Biochemist: The target is sporulation protein YabP: MMDEKPKLARKHSLDMENREKARITGVNDVISFDLENVLLETDYGMMTIHGDDLHVRRLSVEKGEVDVDGRIDAIQYSDVKSYAKKGSSVMSRLFG

The starting minibinder is: NMFELLSEEELRELKEEAEKLISEIPEKNWSDKLAIYIEEFFRAAELQEKKPNENSAAAIRHQLERIKELL

Co-folded model of the target and the binder:
Amino acid sequence: MMDEKPKLARKHSLDMENREKARITGVNDVISFDLENVLLETDYGMMTIHGDDLHVRRLSVEKGEVDVDGRIDAIQYSDVKSYAKKGSSVMSRLFG
Amino acid sequence: NMFELLSEEELRELKEEAEKLISEIPEKNWSDKLAIYIEEFFRAAELQEKKPNENSAAAIRHQLERIKELL
């Protein structure tokens, strides 16, 4: 085994009701959450929930579960590398 | 409670703490994940200043802890 740690497949699911309540499993970490965006890390990429009046009701990193309430407009996945590239301007802001 | 709203003074203190930590990060310790947490911290701080809410307050606290853990 290389330096990578062994990793059991972690089932990731999204259950959404009425675009108002989402239950997400298989969450490795919650990166960011505000009223318009919830950003989650999963084994399948960065999951972004876009919406309005979003609230994180429950967050269990140990169980990998997140509950989000609000008005849900979009669900988007992106690769971690692609997301990091979009945010790479942090260095230029710090040096600017 | 991480979802407790932040006062103006508490937010200023957390921003100053984050800025100090960031200034001390060795260049070799920067990673894509660390950069994302830092960017999201300041985005959440800006939102908290404009529209105080429990979600951004919790995000700020969580992100600062993750920055500290990734140093």
């Amino acid at each position: 085994m290389m330096d990578e740690k062994p990793k059991l497949a972690r089932k990731h699911s999204l259950d959404m009701e009425n675009r108002e309540k989402a239950r997400i499993t298989g969450v490795n970490d919650v990166i960011s959450f505000d009223l318009e965006n919830v950003l989650l890390e999963t084994d399948y990429g960065m999951m972004t929930i876009h919406g309005d009046d979003l609230h994180v009701r429950r967050l269990s990193v140990e169980k990998g579960e997140v509950d989000v309430d609000g008005r849900i407009d979009a669900i988007q996945y992106s690769d971690v590398k692609s997301y990091a590239k979009k945010g790479s301007s942090v260095m230029s802001r710090l040096f600017g | 409670n991480m979802f407790e709203l932040l006062s103006e003074e508490e937010l200023r203190e957390l921003k100053e703490e984050a800025e100090k930590l960031i200034s001390e990060i060795p260049e070799k310790n920067w990673s894509d994940k660390l950069a994302i947490y830092i960017e999201e911290f300041f985005r959440a701080a800006e939102l908290q200043e404009k529209k105080p809410n429990e979600n951004s307050a919790a995000a700020i606290r969580h992100q600062l802890e993750r920055i500290k853990e990734l140093l």

Where do they meet?

Structural biologist: The binder's second and third helices cover the target's strand at D29–D34, reaching target L35 and V56. Its second helix also meets the target's helical stretches around Y83 and V90. All structures and binding outcomes here are computed predictions, not measurements.

Biochemist: Any binding penalty from N55Q?

Structural biologist: None; it's a predicted bonus, and becomes the baseline. In the third helix, asparagine hydrogen-bonds to the backbone of target D34, L54 and V56. Glutamine keeps only the V56 bond but packs against target F33, so its longer reach may fit better.

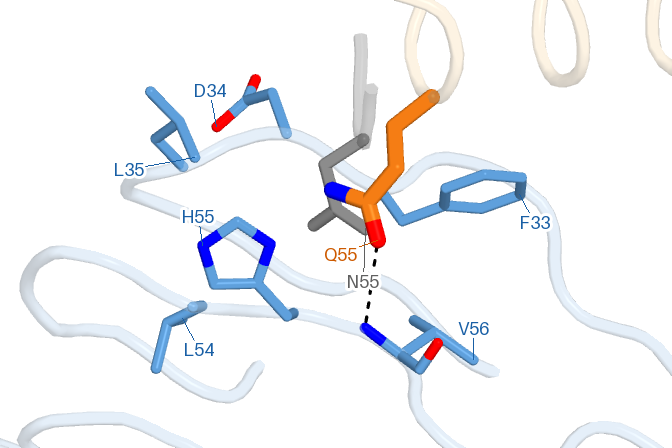
N55Q beside target F33, D34 and V56, with the old side chain gray, the new one orange and target residues blue. Dashes in these pictures mark polar contacts in a single prediction; the text goes by what most predictions agree on, which may be fewer bonds.

Biochemist: How would L47F, Q55V and H62L change engagement?

Structural biologist: They weaken predicted engagement. Binder F47 and V55 touch more of the target around L35, but the pose shifts and positions 55 and 62 lose their hydrogen bonds. Extra packing may not replace those anchors.

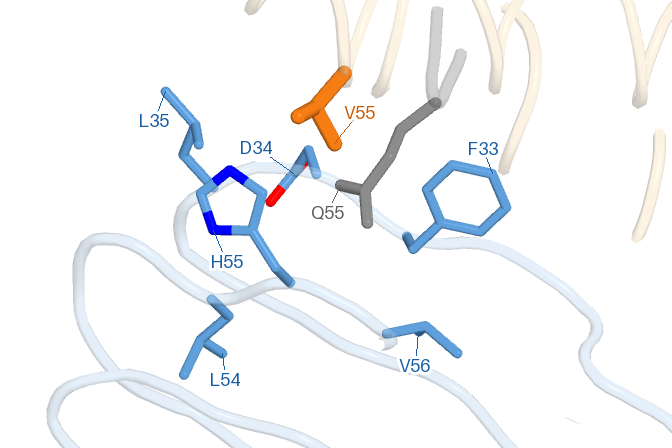
Q55V with target F33, D34, L35 and H55.

Biochemist: Do I38F and A59R improve complementarity?

Structural biologist: No, predicted binding is about unchanged, so the baseline stays. Arginine adds a backbone hydrogen bond to target F33, while phenylalanine gives up packing on target M91 and only grazes V90. The pose moves, and gains and losses may cancel.

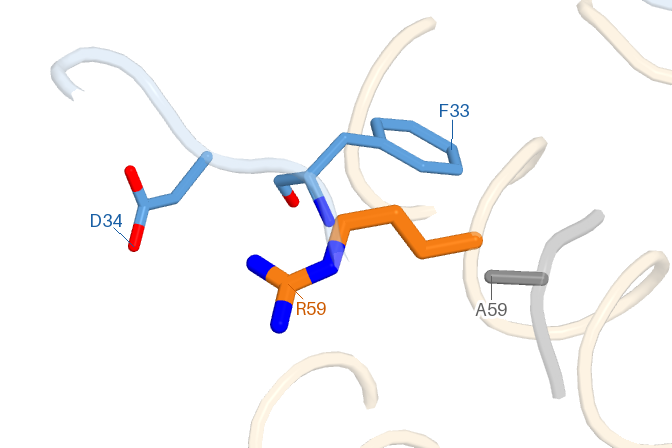
A59R near target F33 and D34.

Biochemist: Is the W30E, R43I, A59M variant a stronger binder?

Structural biologist: No, it's predicted weaker. Methionine extends packing from target F33 to S32, but binder position 30 loses its light touch on target M91, and 43 still has no steady contact. The pose shifts, pulling binder E40 off target L39 and breaking its bond to S32.

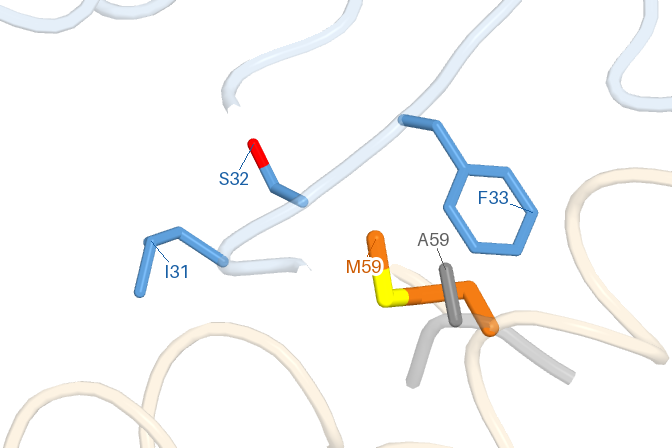
A59M beside target S32 and F33.

Biochemist: How does binding shift, if at all, with E27D, I36M, E39D and K51Y?

Structural biologist: Downward, in the prediction. Methionine trades target I31 and A84 for M46 and V80, and binder D39 bonds to target S89 instead of resting on G87. Loop positions 27 and 51 lose faint contacts. No single culprit can be identified.

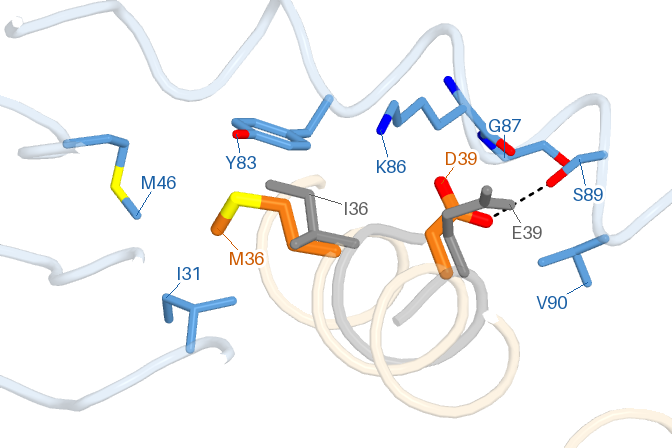
I36M and E39D among target I31, M46, Y83 and S89.

Biochemist: Any penalty from Y37V with A59Y?

Structural biologist: Yes, a large predicted penalty, with no reliable pose to inspect. Binder Y37 had bonded to target D29 and packed on I31, while A59 lay against target F33. Shrinking one and enlarging the other could spoil the fit along the strand.

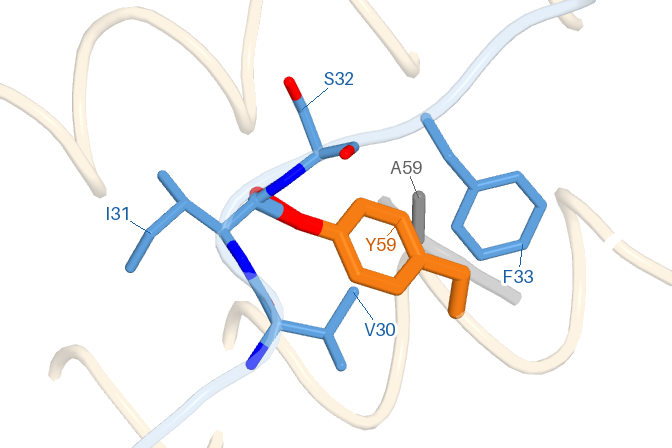
A59Y with target I31, S32 and F33.

Biochemist: What would E19K and Y37L do to engagement?

Structural biologist: They strengthen it in the model, and both carry forward. Leucine keeps the packing on target I31 without tyrosine's bond to D29, which now forms a salt bridge with binder K33. In the first helix, K19 newly reaches target L94. Either mutation could be responsible.

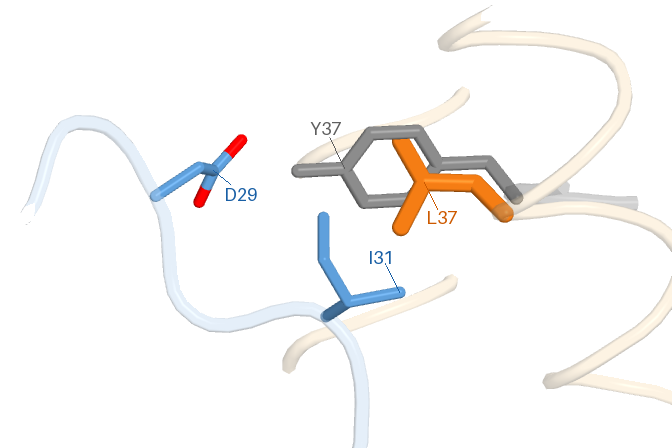
Y37L beside target D29 and I31.

Biochemist: Does E27M improve complementarity?

Structural biologist: No, predicted binding worsens. The loop glutamate packs against target M91, whereas methionine finds no stable partner despite being more hydrophobic.

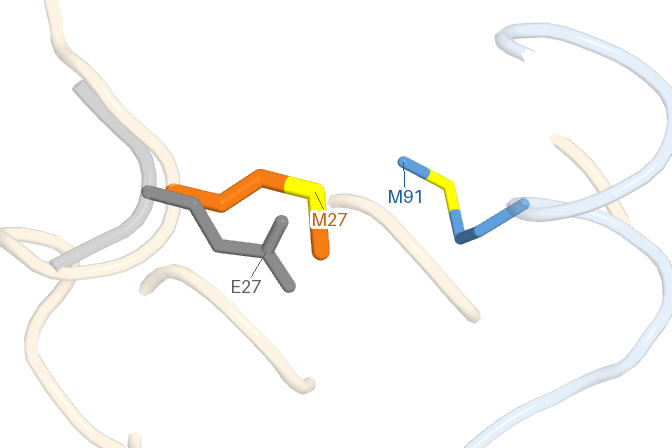
E27M near target M91.

Biochemist: Is the E27D, E46N, Q55L, Q63M variant stronger?

Structural biologist: No, it's predicted to be far weaker. Binder positions 27 and 46 fall out of contact. Leucine and methionine still pack, but cannot make the glutamines' hydrogen bonds to the backbone of target V56 and I31. Losing both anchors plausibly contributes.

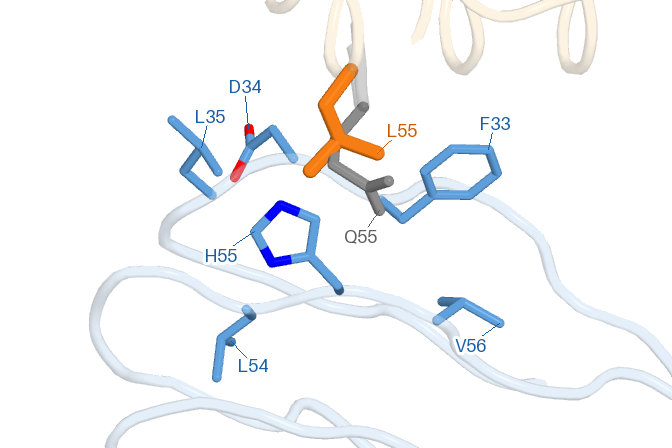
Q55L among target F33, D34, L35 and V56.

Biochemist: Which way, if any, does K33Q shift binding?

Structural biologist: The prediction shifts downward. This second-helix lysine forms salt bridges with target D29 and E41 and packs on I31. Glutamine hydrogen-bonds to both acids, which suggests the positive charge itself matters.

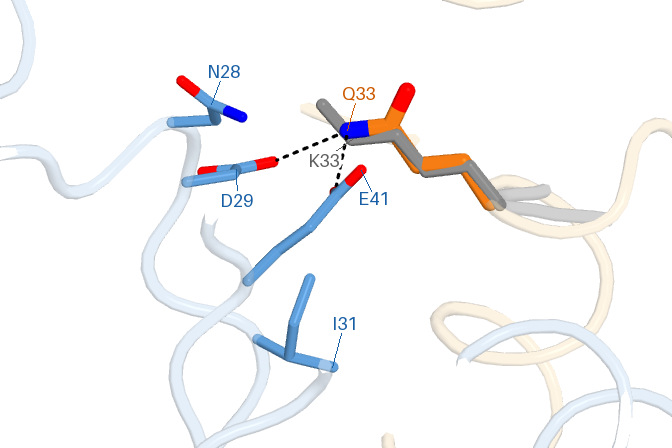
K33Q with target D29, I31 and E41.

Biochemist: Does F42L carry a penalty?

Structural biologist: None is predicted, and no bonus either, so phenylalanine stays. Both side chains pack from the second helix onto target V90 and L94, and leucine also touches R93. An aromatic ring seems optional here.

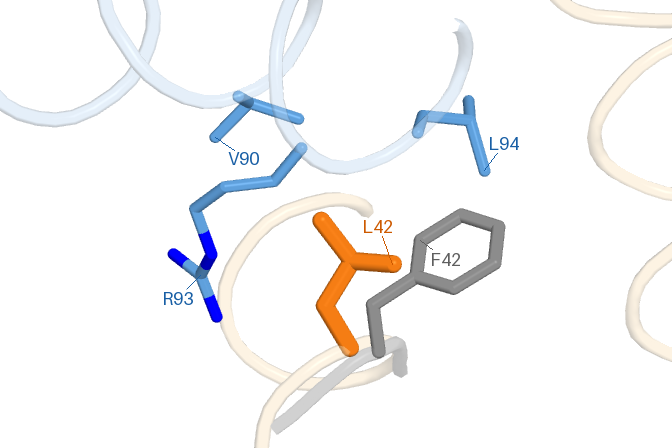
F42L beside target V90, R93 and L94.

Biochemist: How would L37M and Q55H change engagement?

Structural biologist: Modelled engagement weakens. Methionine retains the contact with target I31, while histidine keeps the backbone bond to target V56 and adds one to L54. These contacts don't explain the decline.

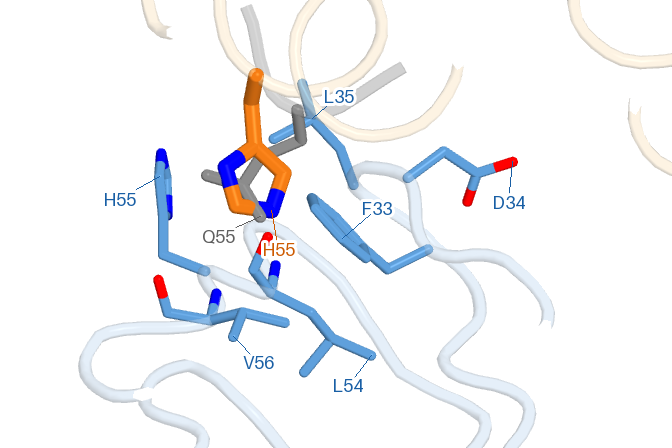
Q55H among target F33, L54, H55 and V56.

Biochemist: Does I22L improve complementarity?

Structural biologist: Yes, predicted binding improves, giving a new baseline. Neither side chain at this first-helix position steadily touches the target, so the effect is probably indirect: binder K19 gains packing on target F95, and binder E27 bonds to the backbone of target V90.

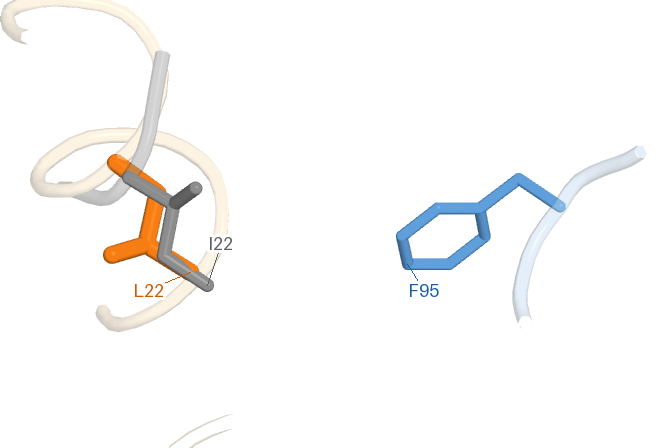
I22L with target F95.

Biochemist: Is the E39L variant stronger?

Structural biologist: No, the model makes it far weaker. Leucine packs on target Y83, K86, G87 and V90, but forfeits glutamate's salt bridge with target R93. Binder E27 also loses its bonds to target S89 and V90. The charge pair may hold this stretch in place.

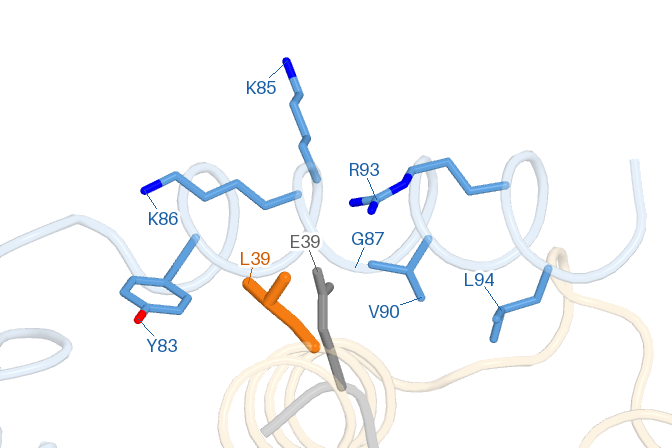
E39L among target Y83, K86, V90 and R93.

Biochemist: How does binding shift with N1S, E40F and H62W?

Structural biologist: Upward, as predicted, and all three join the baseline. Phenylalanine replaces hydrogen bonds to target S32 and Y83 with packing across I31, S32, L39 and Y83. Tryptophan keeps histidine's backbone bond to target V30 and reaches L59 and V61. Binder position 1 stays out of contact. Covering hydrophobic surface probably helps, though the credit can't be divided.

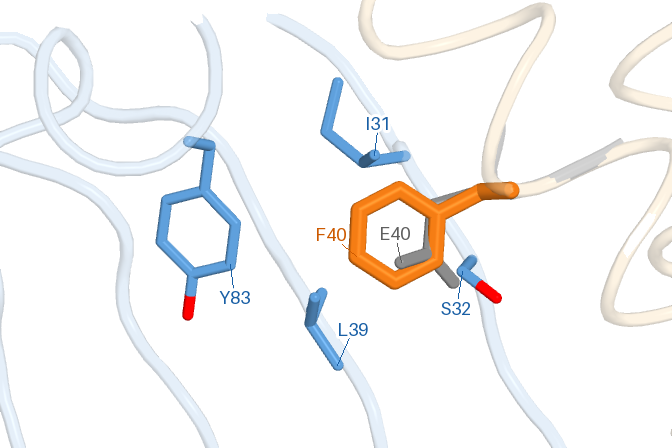
E40F with target I31, S32, L39 and Y83.

Biochemist: Any penalty from E54K?

Structural biologist: Neither penalty nor bonus is predicted, and the baseline stands. This third-helix position has no lasting target contact with either charge.

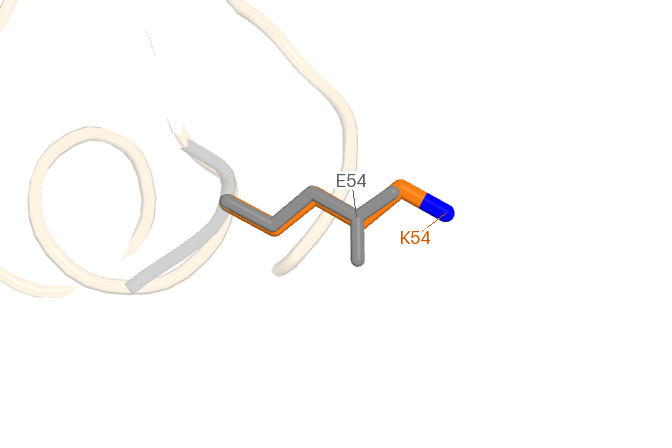
E54K, with no target residue close enough to draw.

Biochemist: How would L22I, L37Y, A44S and A58G change engagement?

Structural biologist: They strengthen predicted engagement and are all kept. The restored tyrosine still packs on target I31, and now bonds to the backbone of V30 rather than to D29. Binder I22, S44 and G58 merely brush the target. Glycine may make room for binder W62, which gains contact with target F33. Two earlier mutations are reversed here, so their value may depend on their surroundings.

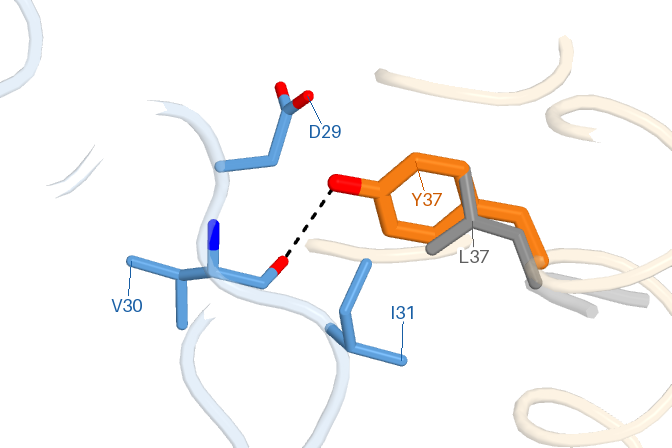
L37Y beside target D29, V30 and I31.

Biochemist: Does Q55N improve complementarity in this setting?

Structural biologist: No, predicted binding worsens. Asparagine regains its backbone bonds to target D34 and L54 but loses packing on L35, while binder W62 leaves target F33 and binder I36 leaves target I31. Again, additional hydrogen bonds don't guarantee a better fit.

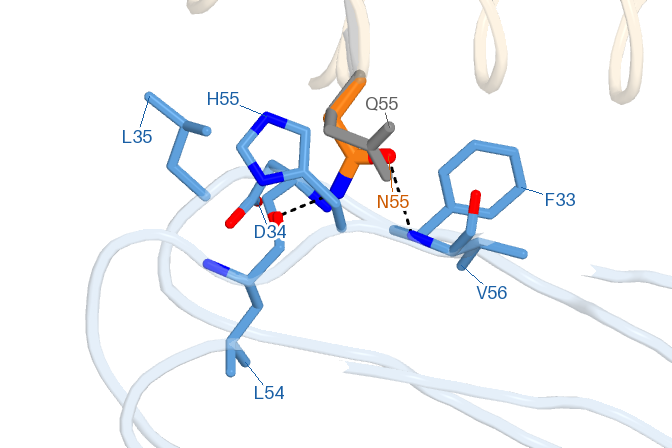
Q55N among target D34, L35, L54 and V56.

Biochemist: Which design is best overall?

Structural biologist: The baseline carrying N1S, E19K, E40F, A44S, N55Q, A58G and H62W. It has a confidently modelled interface and is predicted to bind far better than the start. Its sequence is: SMFELLSEEELRELKEEAKKLISEIPEKNWSDKLAIYIEFFFRSAELQEKKPNEQSAGAIRWQLERIKELL

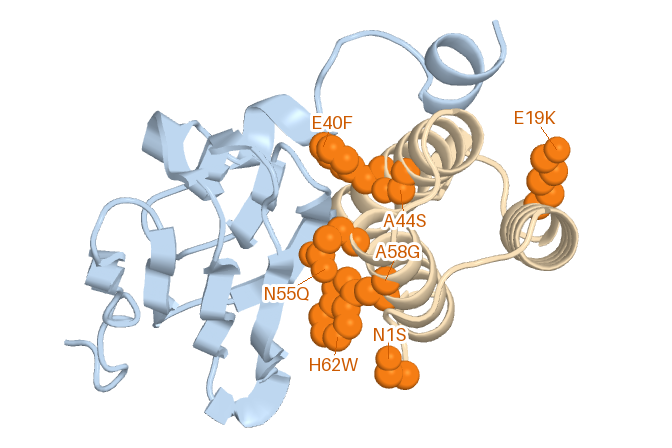
The final complex, with the target pale blue, the binder pale orange and side chains that differ from the start as orange spheres.

Biochemist: So what does this target want from a binder?

Structural biologist: The predictions favor hydrophobic packing held in place by specific polar contacts. Single mutations give the clearest support: binder K33 against target D29 and E41, binder E39 against target R93, binder E27 by target S89–M91, and binder Q55 reaching the backbone of target V56.

Support from combined mutations is less direct, but favors aromatic F40 and W62 over the hydrophobic patches flanking the target's strand, tyrosine or leucine at binder 37 against target I31, and binder Q63 bonded to that strand. Binder 42 accepts phenylalanine or leucine, and 54 either charge.

The predictions argue against neutralizing binder 33, shortening 55 to asparagine, or making 27 or 39 hydrophobic. Stripping the hydrogen-bonding groups from 55, 62 and 63 also looks risky, as does pairing valine at 37 with tyrosine at 59.